Target, the HicB-like antitoxin of a toxin-antitoxin system domain-containing protein from Ralstonia (possibly a single domain of it): MQFPIAIHKDEGSVYGVTVPDIPGVHSWGDTVDEAIRNTREAIAGHLQTLAALGEDVDATCSTIEDLTKQDEYAGAIWAFVEIDDEELDRTPERINVSLPRFVLRKLDRFAEKRHETRSGLLARAAMELMAHG

Starting design, a 79-residue minibinder: MSVQEKALVNRLRRVMSILAAAERLGRSRARSFARSYLKFLIEKFPRALIRKHFKEVAKEVKDEKARREALEFVLKQLQ

A model of the two together, with the target as the first chain:
Amino acid sequence: MQFPIAIHKDEGSVYGVTVPDIPGVHSWGDTVDEAIRNTREAIAGHLQTLAALGEDVDATCSTIEDLTKQDEYAGAIWAFVEIDDEELDRTPERINVSLPRFVLRKLDRFAEKRHETRSGLLARAAMELMAHG
Amino acid sequence: MSVQEKALVNRLRRVMSILAAAERLGRSRARSFARSYLKFLIEKFPRALIRKHFKEVAKEVKDEKARREALEFVLKQLQ
Repeated sequence: MQFPIAIHKDEGSVYGVTVPDIPGVHSWGDTVDEAIRNTREAIAGHLQTLAALGEDVDATCSTIEDLTKQDEYAGAIWAFVEIDDEELDRTPERINVSLPRFVLRKLDRFAEKRHETRSGLLARAAMELMAHG
Repeated sequence: MSVQEKALVNRLRRVMSILAAAERLGRSRARSFARSYLKFLIEKFPRALIRKHFKEVAKEVKDEKARREALEFVLKQLQ
């Protein structure tokens, strides 16, 4: 996932950061590089919070071209923050699920053919499905 | 502490960090950023839980003035 970030610096202040596609995420830094690093950590923490709550971590990423038309971002320095799915909290949570027996048999056969675990295949399939929504 | 509570505490440390940087970030901007974070958290967590954990997070800050001002601001937002 790539998030555009808007970086502002008022006279005499540090760099402040807003993430347009995640309104609840902000950071700051003494330098642009520090502000970007700190914002990356803030975005990752936000996504981990959503994951911990069982909520959708996918975000629609706006284009800088569209964002620069908005007055609130006037004069911003723009950067991108990339978050890989591998960087999200990968601690497994044990859950109980019920599936129709014939679906489970097909799932397990497919997983064995590909040398995957049942849980690994379910996680990958869910992520692929959600990516098309 | 639950995974959800740990996540909340981590977010509140970010809020405290922003408010503690008010002199450097600009007080108006620091409060605007903190309010935005709190709006998200109030939608996801009970206000009482946010209040409880923010009081604990604020104790981690050595600057007494920053701690007092942050507590006053955040607790007002949580009513």

The site has a strand side and a helix side. On the first, target H26 and W28 lie in a strand, with V14, G24, V25 and the acidic D10 and D30 in nearby loops. On the second, a target helix presents A42, G45, H46, T49, L50 and L53, with E55 just past its end. The binder spans both sides with its first two helices and the loop that follows. All structures and effects on binding here come from computation, and none has been measured. Each mutant is built on, and compared with, the best design so far, called the parent.

The first mutant is F33→Y, in binder helix 2, where the phenylalanine rests against target H26. The result is a large predicted gain. The tyrosine keeps the H26 contact, adds packing against target G16 and hydrogen bonds to the backbone of target V17. Since the hydroxyl is the only chemical difference, it probably helps by anchoring the ring to an available backbone group on the strand. This mutant becomes the parent.

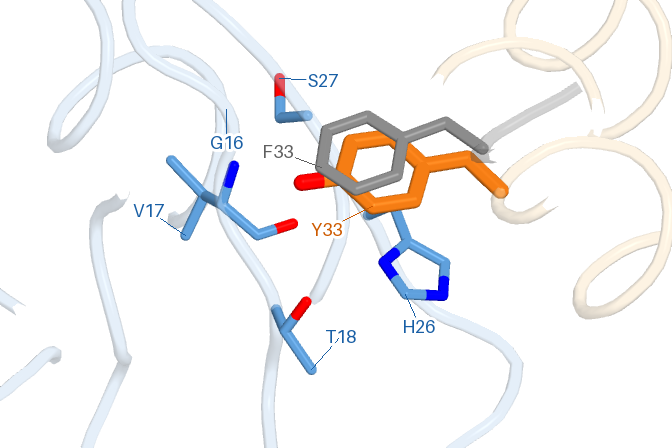
F33→Y beside target G16, V17, T18, H26 and S27, with the old side chain in gray, the new one in orange and target residues in blue. The close-ups each come from a single predicted structure, whose polar contacts are dashed; only those that persist from model to model count as bonds in the text.

S36→E alters a helix 2 serine that hydrogen bonds to target H26 and the backbone of target P23. The mutant is predicted to bind far worse. Glutamate still bonds to H26 and touches target G24, but the P23 bond disappears, as does the bond from binder R11 to the backbone of target A42. The longer side chain may fit poorly at such a close approach.

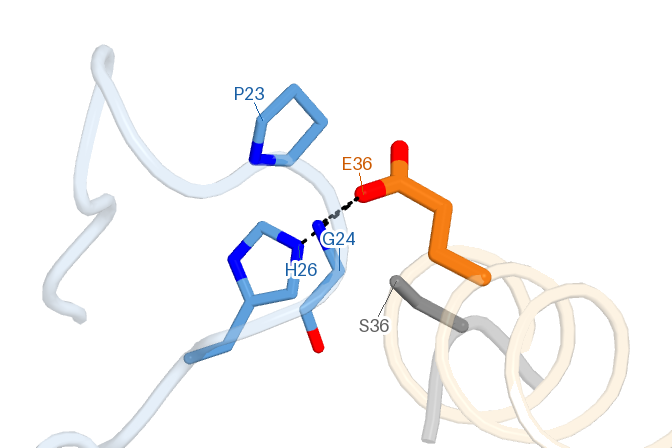
S36→E with target P23, G24 and H26.

In helix 1, R11→L replaces the arginine that bonds to the backbone of target A42 and lies against target G45 and T49. It underperforms in silico. Leucine retains only the T49 contact, likely because it has neither the reach of arginine nor a polar tip to offer a backbone carbonyl.

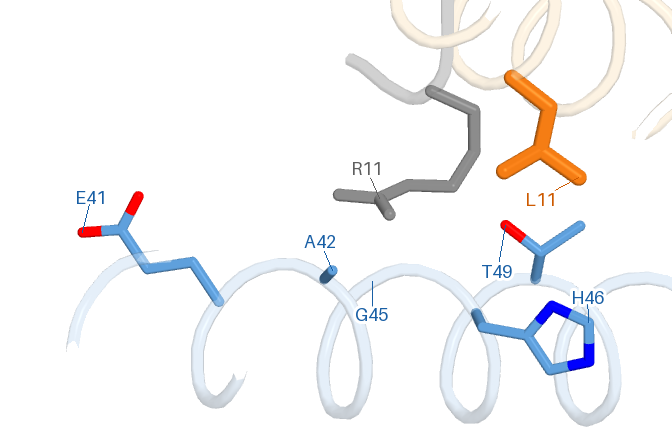
R11→L facing target E41, A42, G45, H46 and T49.

Near the start of helix 1, binder Q4 touches target L53. Q4→E is predicted to diminish binding. The L53 contact survives, while binder R11 loses touch with target T49. Glutamate is nearly the same shape as glutamine, so the new charge or the missing amide donor may be responsible, though the contacts do not settle it.

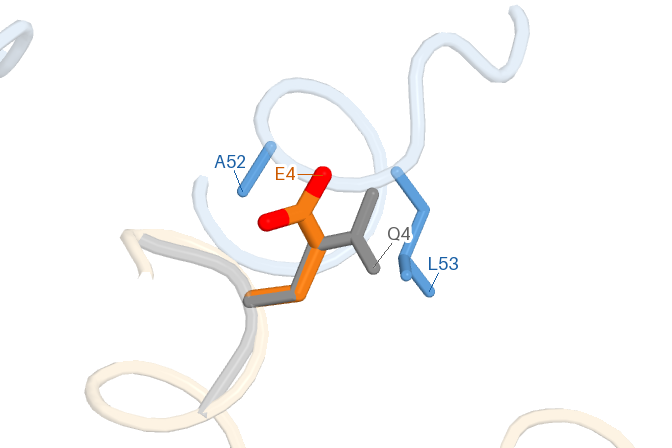
Q4→E near target A52 and L53, with the parent laid onto the mutant's pose.

Y33→S puts a small polar residue in place of the tyrosine that contacts target G16 and H26 and bonds to the V17 backbone. The predicted loss is large. No reliable bound arrangement emerges, so there are no new contacts to read. Serine has a hydroxyl too, but presumably holds it too far from the strand and leaves the space of the ring empty.

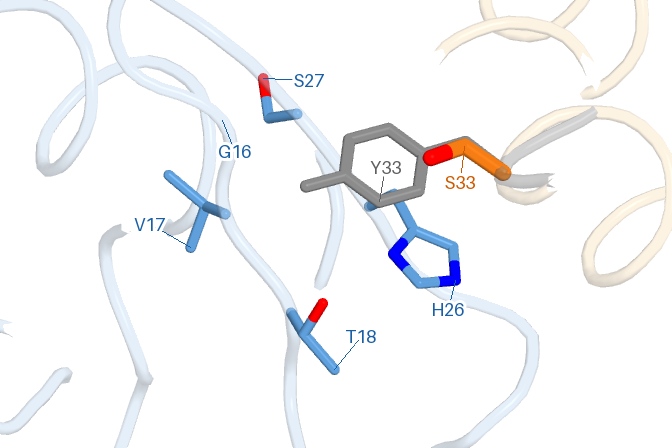
Y33→S laid onto the parent's pose, near target G16, V17 and H26.

Late in helix 1, binder R24 packs against target V14, shares a backbone-to-backbone hydrogen bond with it and forms a salt bridge with target D30. R24→P is predicted to be strongly deleterious, and the mutant cannot be placed on the target with confidence. Proline removes the positive charge and, lacking an amide hydrogen, may also distort the helix where its backbone meets the target.

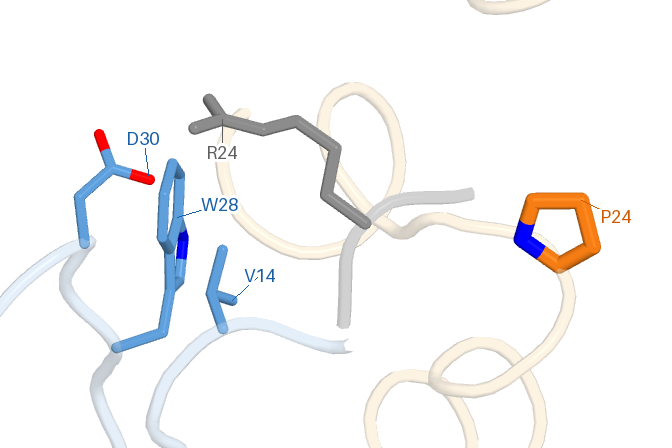
R24→P superimposed on the parent's pose, with target V14, W28 and D30.

Y33→Q offers a flexible amide where the parent's ring meets target G16, V17 and H26. This mutant underperforms by a wide margin in silico, and its position on the target is uncertain. Glutamine can form hydrogen bonds, but that ability is apparently not enough without a flat, rigid surface to lay against the strands.

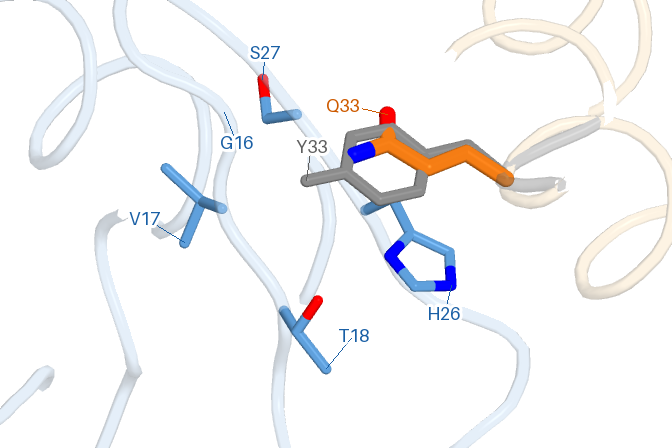
Y33→Q in the parent's pose, alongside target G16, V17 and H26.

S36→Y brings an aromatic ring to the spot where serine bonds to target H26 and the P23 backbone. Predicted binding falls sharply, and the model yields no trustworthy complex. Crowding is the likely cause: a serine close enough to bond to the target's backbone leaves little room for a tyrosine.

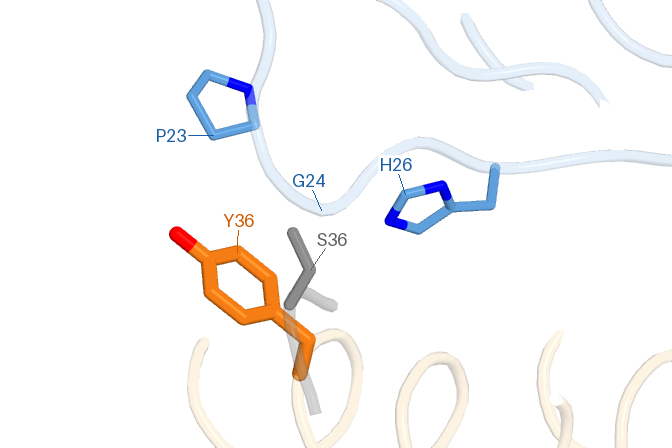
S36→Y next to target P23, G24 and H26.

With Y33→N, a shorter amide replaces the tyrosine that covers target G16 and H26 and reaches the V17 backbone. The mutant is predicted to bind much worse, again without a well-defined pose. Taken with serine, glutamine and the original phenylalanine, this suggests that the ring seats this part of the binder and that the hydroxyl helps once a ring holds it in place.

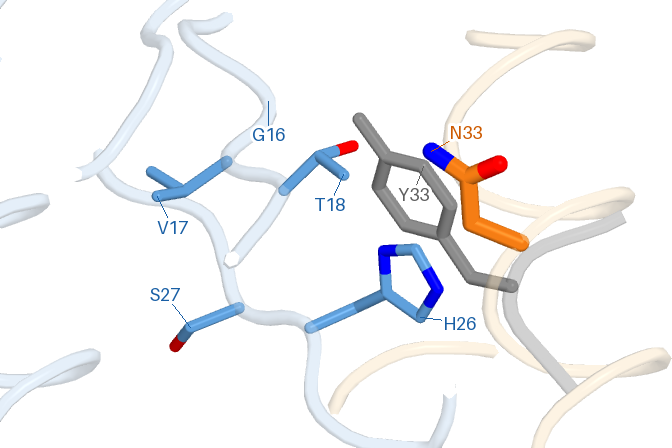
Y33→N overlaid on the parent's pose, with target G16, V17, T18, H26 and S27.

R24→K exchanges one basic residue for another at the position that engages target V14 and pairs with target D30. The substitution is predicted to be roughly neutral, and the parent stays. Lysine preserves both the backbone bond and the packing with V14 and also touches target W28, but makes no salt bridge to D30. That particular pairing thus seems dispensable, perhaps because the W28 contact compensates or because a positive charge nearby is enough.

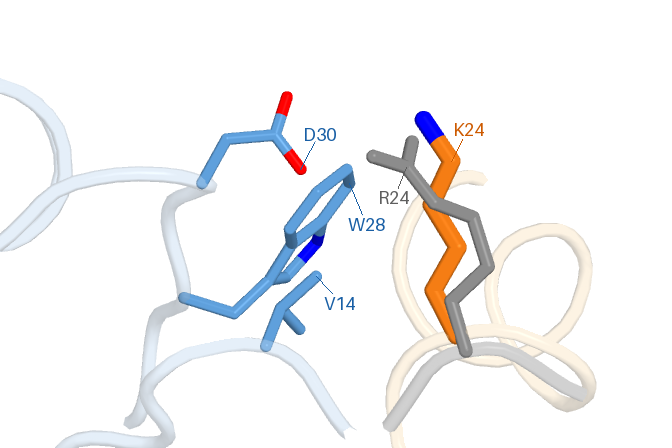
R24→K with target V14, W28 and D30.

In the loop after helix 2, binder F45 lies against target T49 and L53. F45→Y gives a predicted loss. The tyrosine holds no consistent contact with the target, plausibly because its hydroxyl is costly to bury against a mostly nonpolar patch. The same added hydroxyl that finds a backbone partner at binder position 33 appears to find none here.

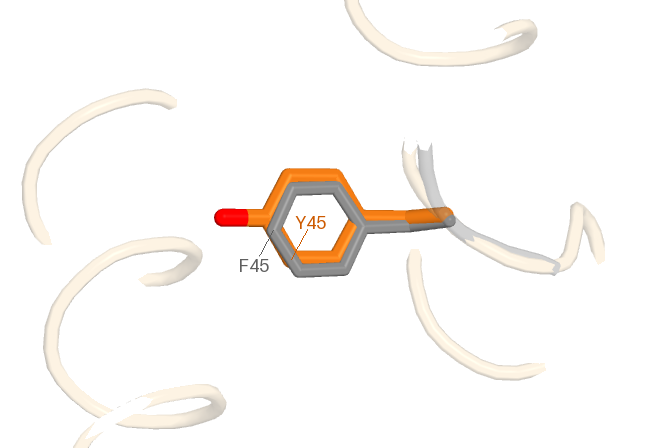
F45→Y with the parent laid onto the mutant's pose and no target residue near enough to be drawn.

R11→M places a long, uncharged side chain where arginine contacts target G45 and T49 and bonds to the A42 backbone. It is predicted to bind worse than the parent. Methionine packs against target H46 and T49 but forms no hydrogen bond. As with leucine, nonpolar contact alone seems a poor replacement for the charged, hydrogen-bonding end of arginine.

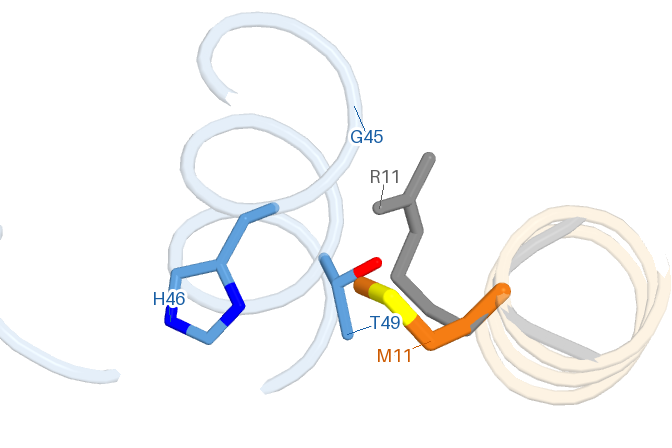
R11→M near target G45, H46 and T49, with the parent superimposed on the mutant's pose.

Binder L25, toward the end of helix 1, nestles against target V14 and W28. L25→K is predicted to diminish binding greatly, and no dependable pose is found. Valine and tryptophan make a hydrophobic surface that suits leucine, whereas lysine would probably have to shed water from its charged group to sit there.

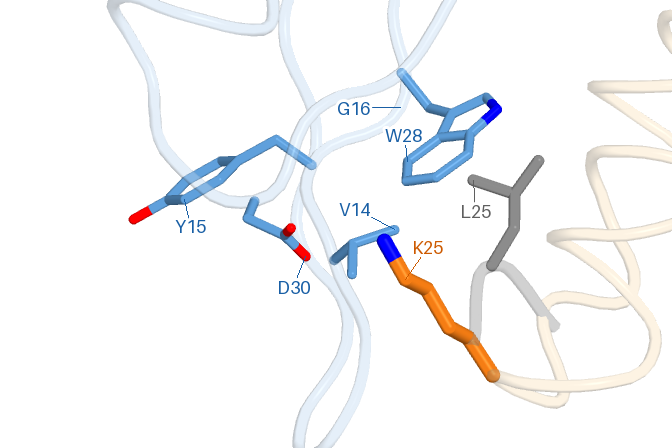
L25→K laid onto the parent's pose, among target V14, Y15, G16, W28 and D30.

R24→M keeps a long side chain but removes the charge from the residue that meets target V14 and D30. A large predicted loss follows, with the binder's placement left unresolved. Methionine is comfortable in helices, so backbone distortion is an unlikely explanation this time. Because lysine is tolerated and both neutral replacements are not, positive charge near target D30 looks like the important property.

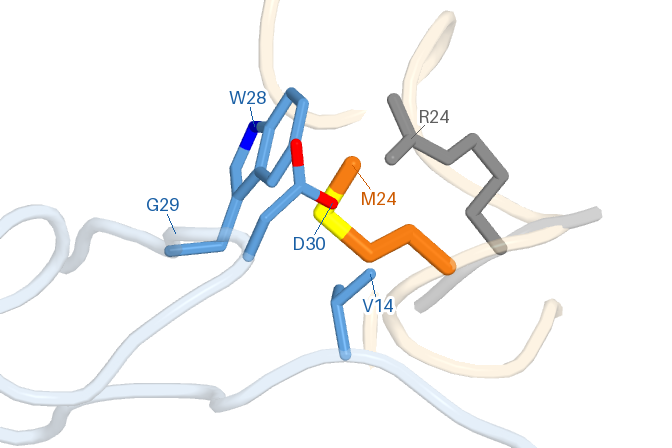
R24→M in the parent's pose, beside target V14, W28, G29 and D30.

L25→E sets an acid in place of the leucine that touches target V14 and W28. In silico it underperforms severely, and gives no credible bound structure. Both signs of charge now fare badly at this position, which points to a need for hydrophobic packing more than to any specific repulsion.

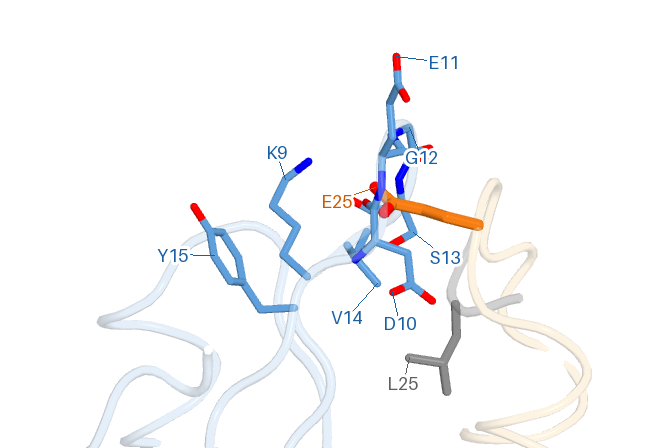
L25→E overlaid on the parent's pose, with the target stretch from K9 to Y15.

In helix 2, binder Y37 contacts target G24, V25 and H26 and hydrogen bonds to the H26 backbone. The Y37→I mutant outperforms the parent in silico. Isoleucine touches only H26, and binder R11 also loses its bond to the backbone of target A42, so the contacts do not explain the gain. One possibility is that a smaller side chain lets the surrounding interface settle more comfortably. The substitution is carried forward, making the parent F33→Y/Y37→I.

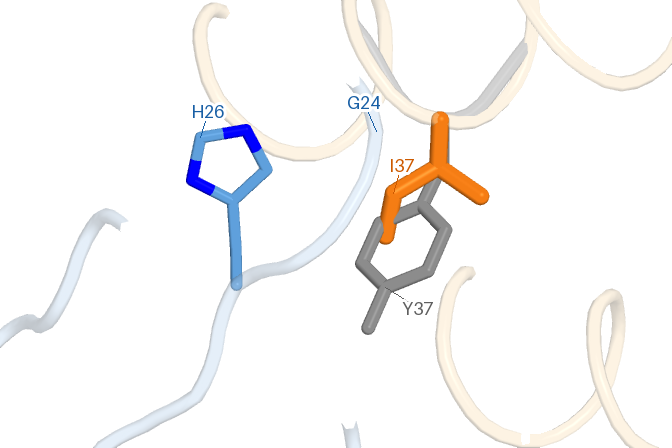
Y37→I by target G24 and H26, with the earlier binder laid onto the mutant's pose.

In this parent, binder S36 both packs against target H26 and hydrogen bonds to it. S36→D leaves predicted binding about where it was and is not kept. Aspartate maintains those interactions and adds a bond to the backbone of target G24. Its tolerance suggests that the trouble with glutamate is length more than charge, although the two are tested on different parents.

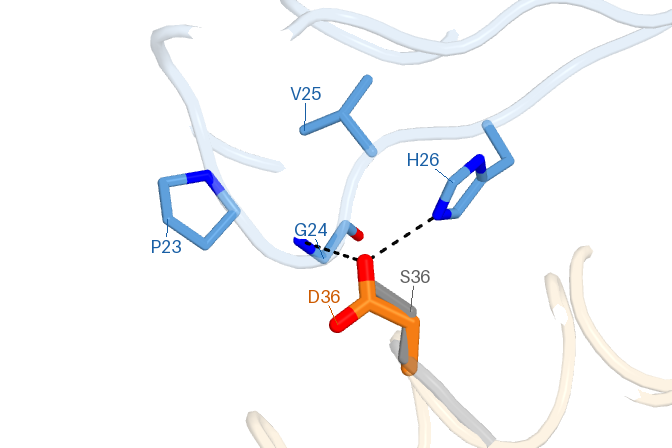
S36→D with target P23, G24, V25 and H26.

R14→N shortens a helix 1 residue that, in the parent, simply leans on target A42. The substitution is predicted to boost binding. Asparagine hydrogen bonds to the backbone of target H26, and binder S17 gains a bond to target W28. The compact amide may take up a role on the H26 backbone that binder Y37 used to fill, though its effect with Y37 present is untested. The parent is now F33→Y/Y37→I/R14→N.

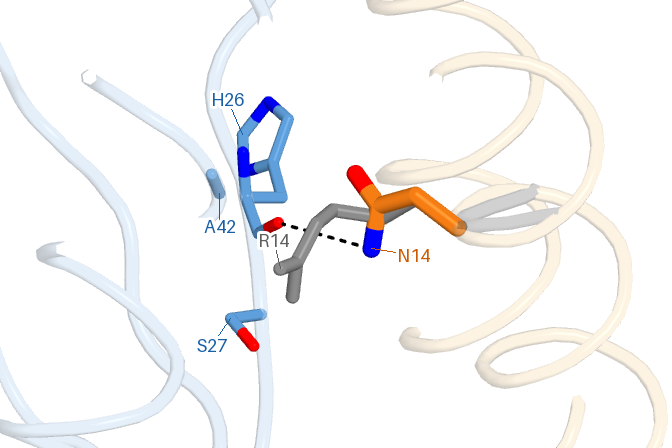
R14→N near target H26, S27 and A42, with the earlier binder laid onto the mutant's pose.

Binder A21, in helix 1, sits against target W28. A21→Y is predicted to be highly deleterious. The tyrosine touches target V14 as well as W28, and binder R11 gains a bond to target H46. However, binder N14 loses its bond to the target H26 backbone, and binder Q4 and R11 come away from target A52 and G45, respectively. The bulky ring probably acts as a wedge that shifts helix 1 along its length. The parent is retained.

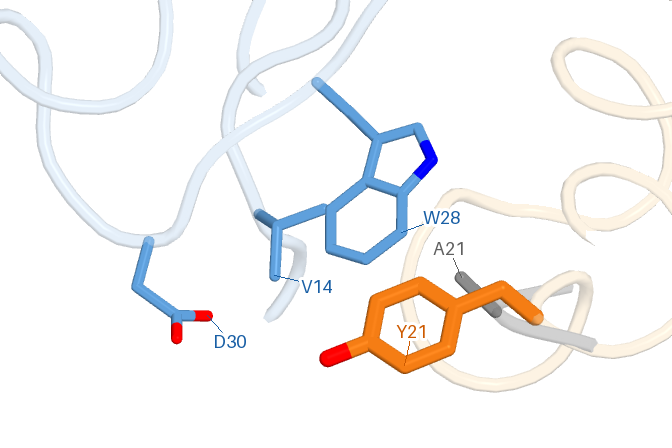
A21→Y with target V14, W28 and D30.

The best design overall is R14→N/F33→Y/Y37→I, which has a confidently modelled interface and is predicted to bind far better than the start: MSVQEKALVNRLRNVMSILAAAERLGRSRARSYARSILKFLIEKFPRALIRKHFKEVAKEVKDEKARREALEFVLKQLQ

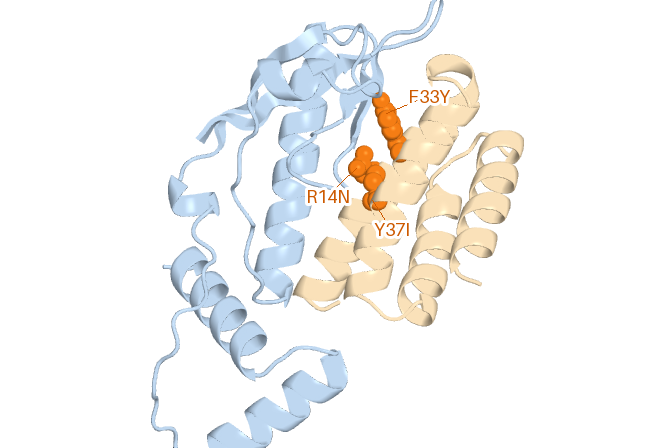
The whole final complex, with the target in pale blue, the binder in pale orange and the side chains that differ from the start as orange spheres.

On the strand side of this target, the predictions favor a close fit around H26 and W28, with hydrogen bonds to the target's backbone. Binder position 33 does best as tyrosine, whose ring covers target G16 and H26 while its hydroxyl reaches toward V17. Asparagine is preferred over arginine at binder position 14, and isoleucine over tyrosine at 37, while 36 calls for a short polar residue, serine or aspartate. Against target V14 and W28, the favored binder residues are a small one at 21, a hydrophobic one at 25 and a basic one, arginine or lysine, at 24 near target D30.

On the helix side, the predictions favor keeping binder Q4, R11 and F45: a neutral amide beside target A52 and L53, a long hydrogen-bond donor that in the final design reaches the backbone of target G24, and a plain aromatic ring on target T49 and L53. Binder F40 also packs against this helix, and binder R29 and K44 pair with target D10 and E55, but no mutant tests their importance.

The predictions argue against small or flexible polar residues at binder position 33, bulk at 21, long or bulky side chains at 36, charge at 25, an acid at 4, a hydroxyl on the ring at 45, and nonpolar replacements at 11 or 24. They also suggest judging a substitution by the whole interface, since a side chain that touches more of the target can still cost contacts elsewhere, and one that touches less can improve predicted binding.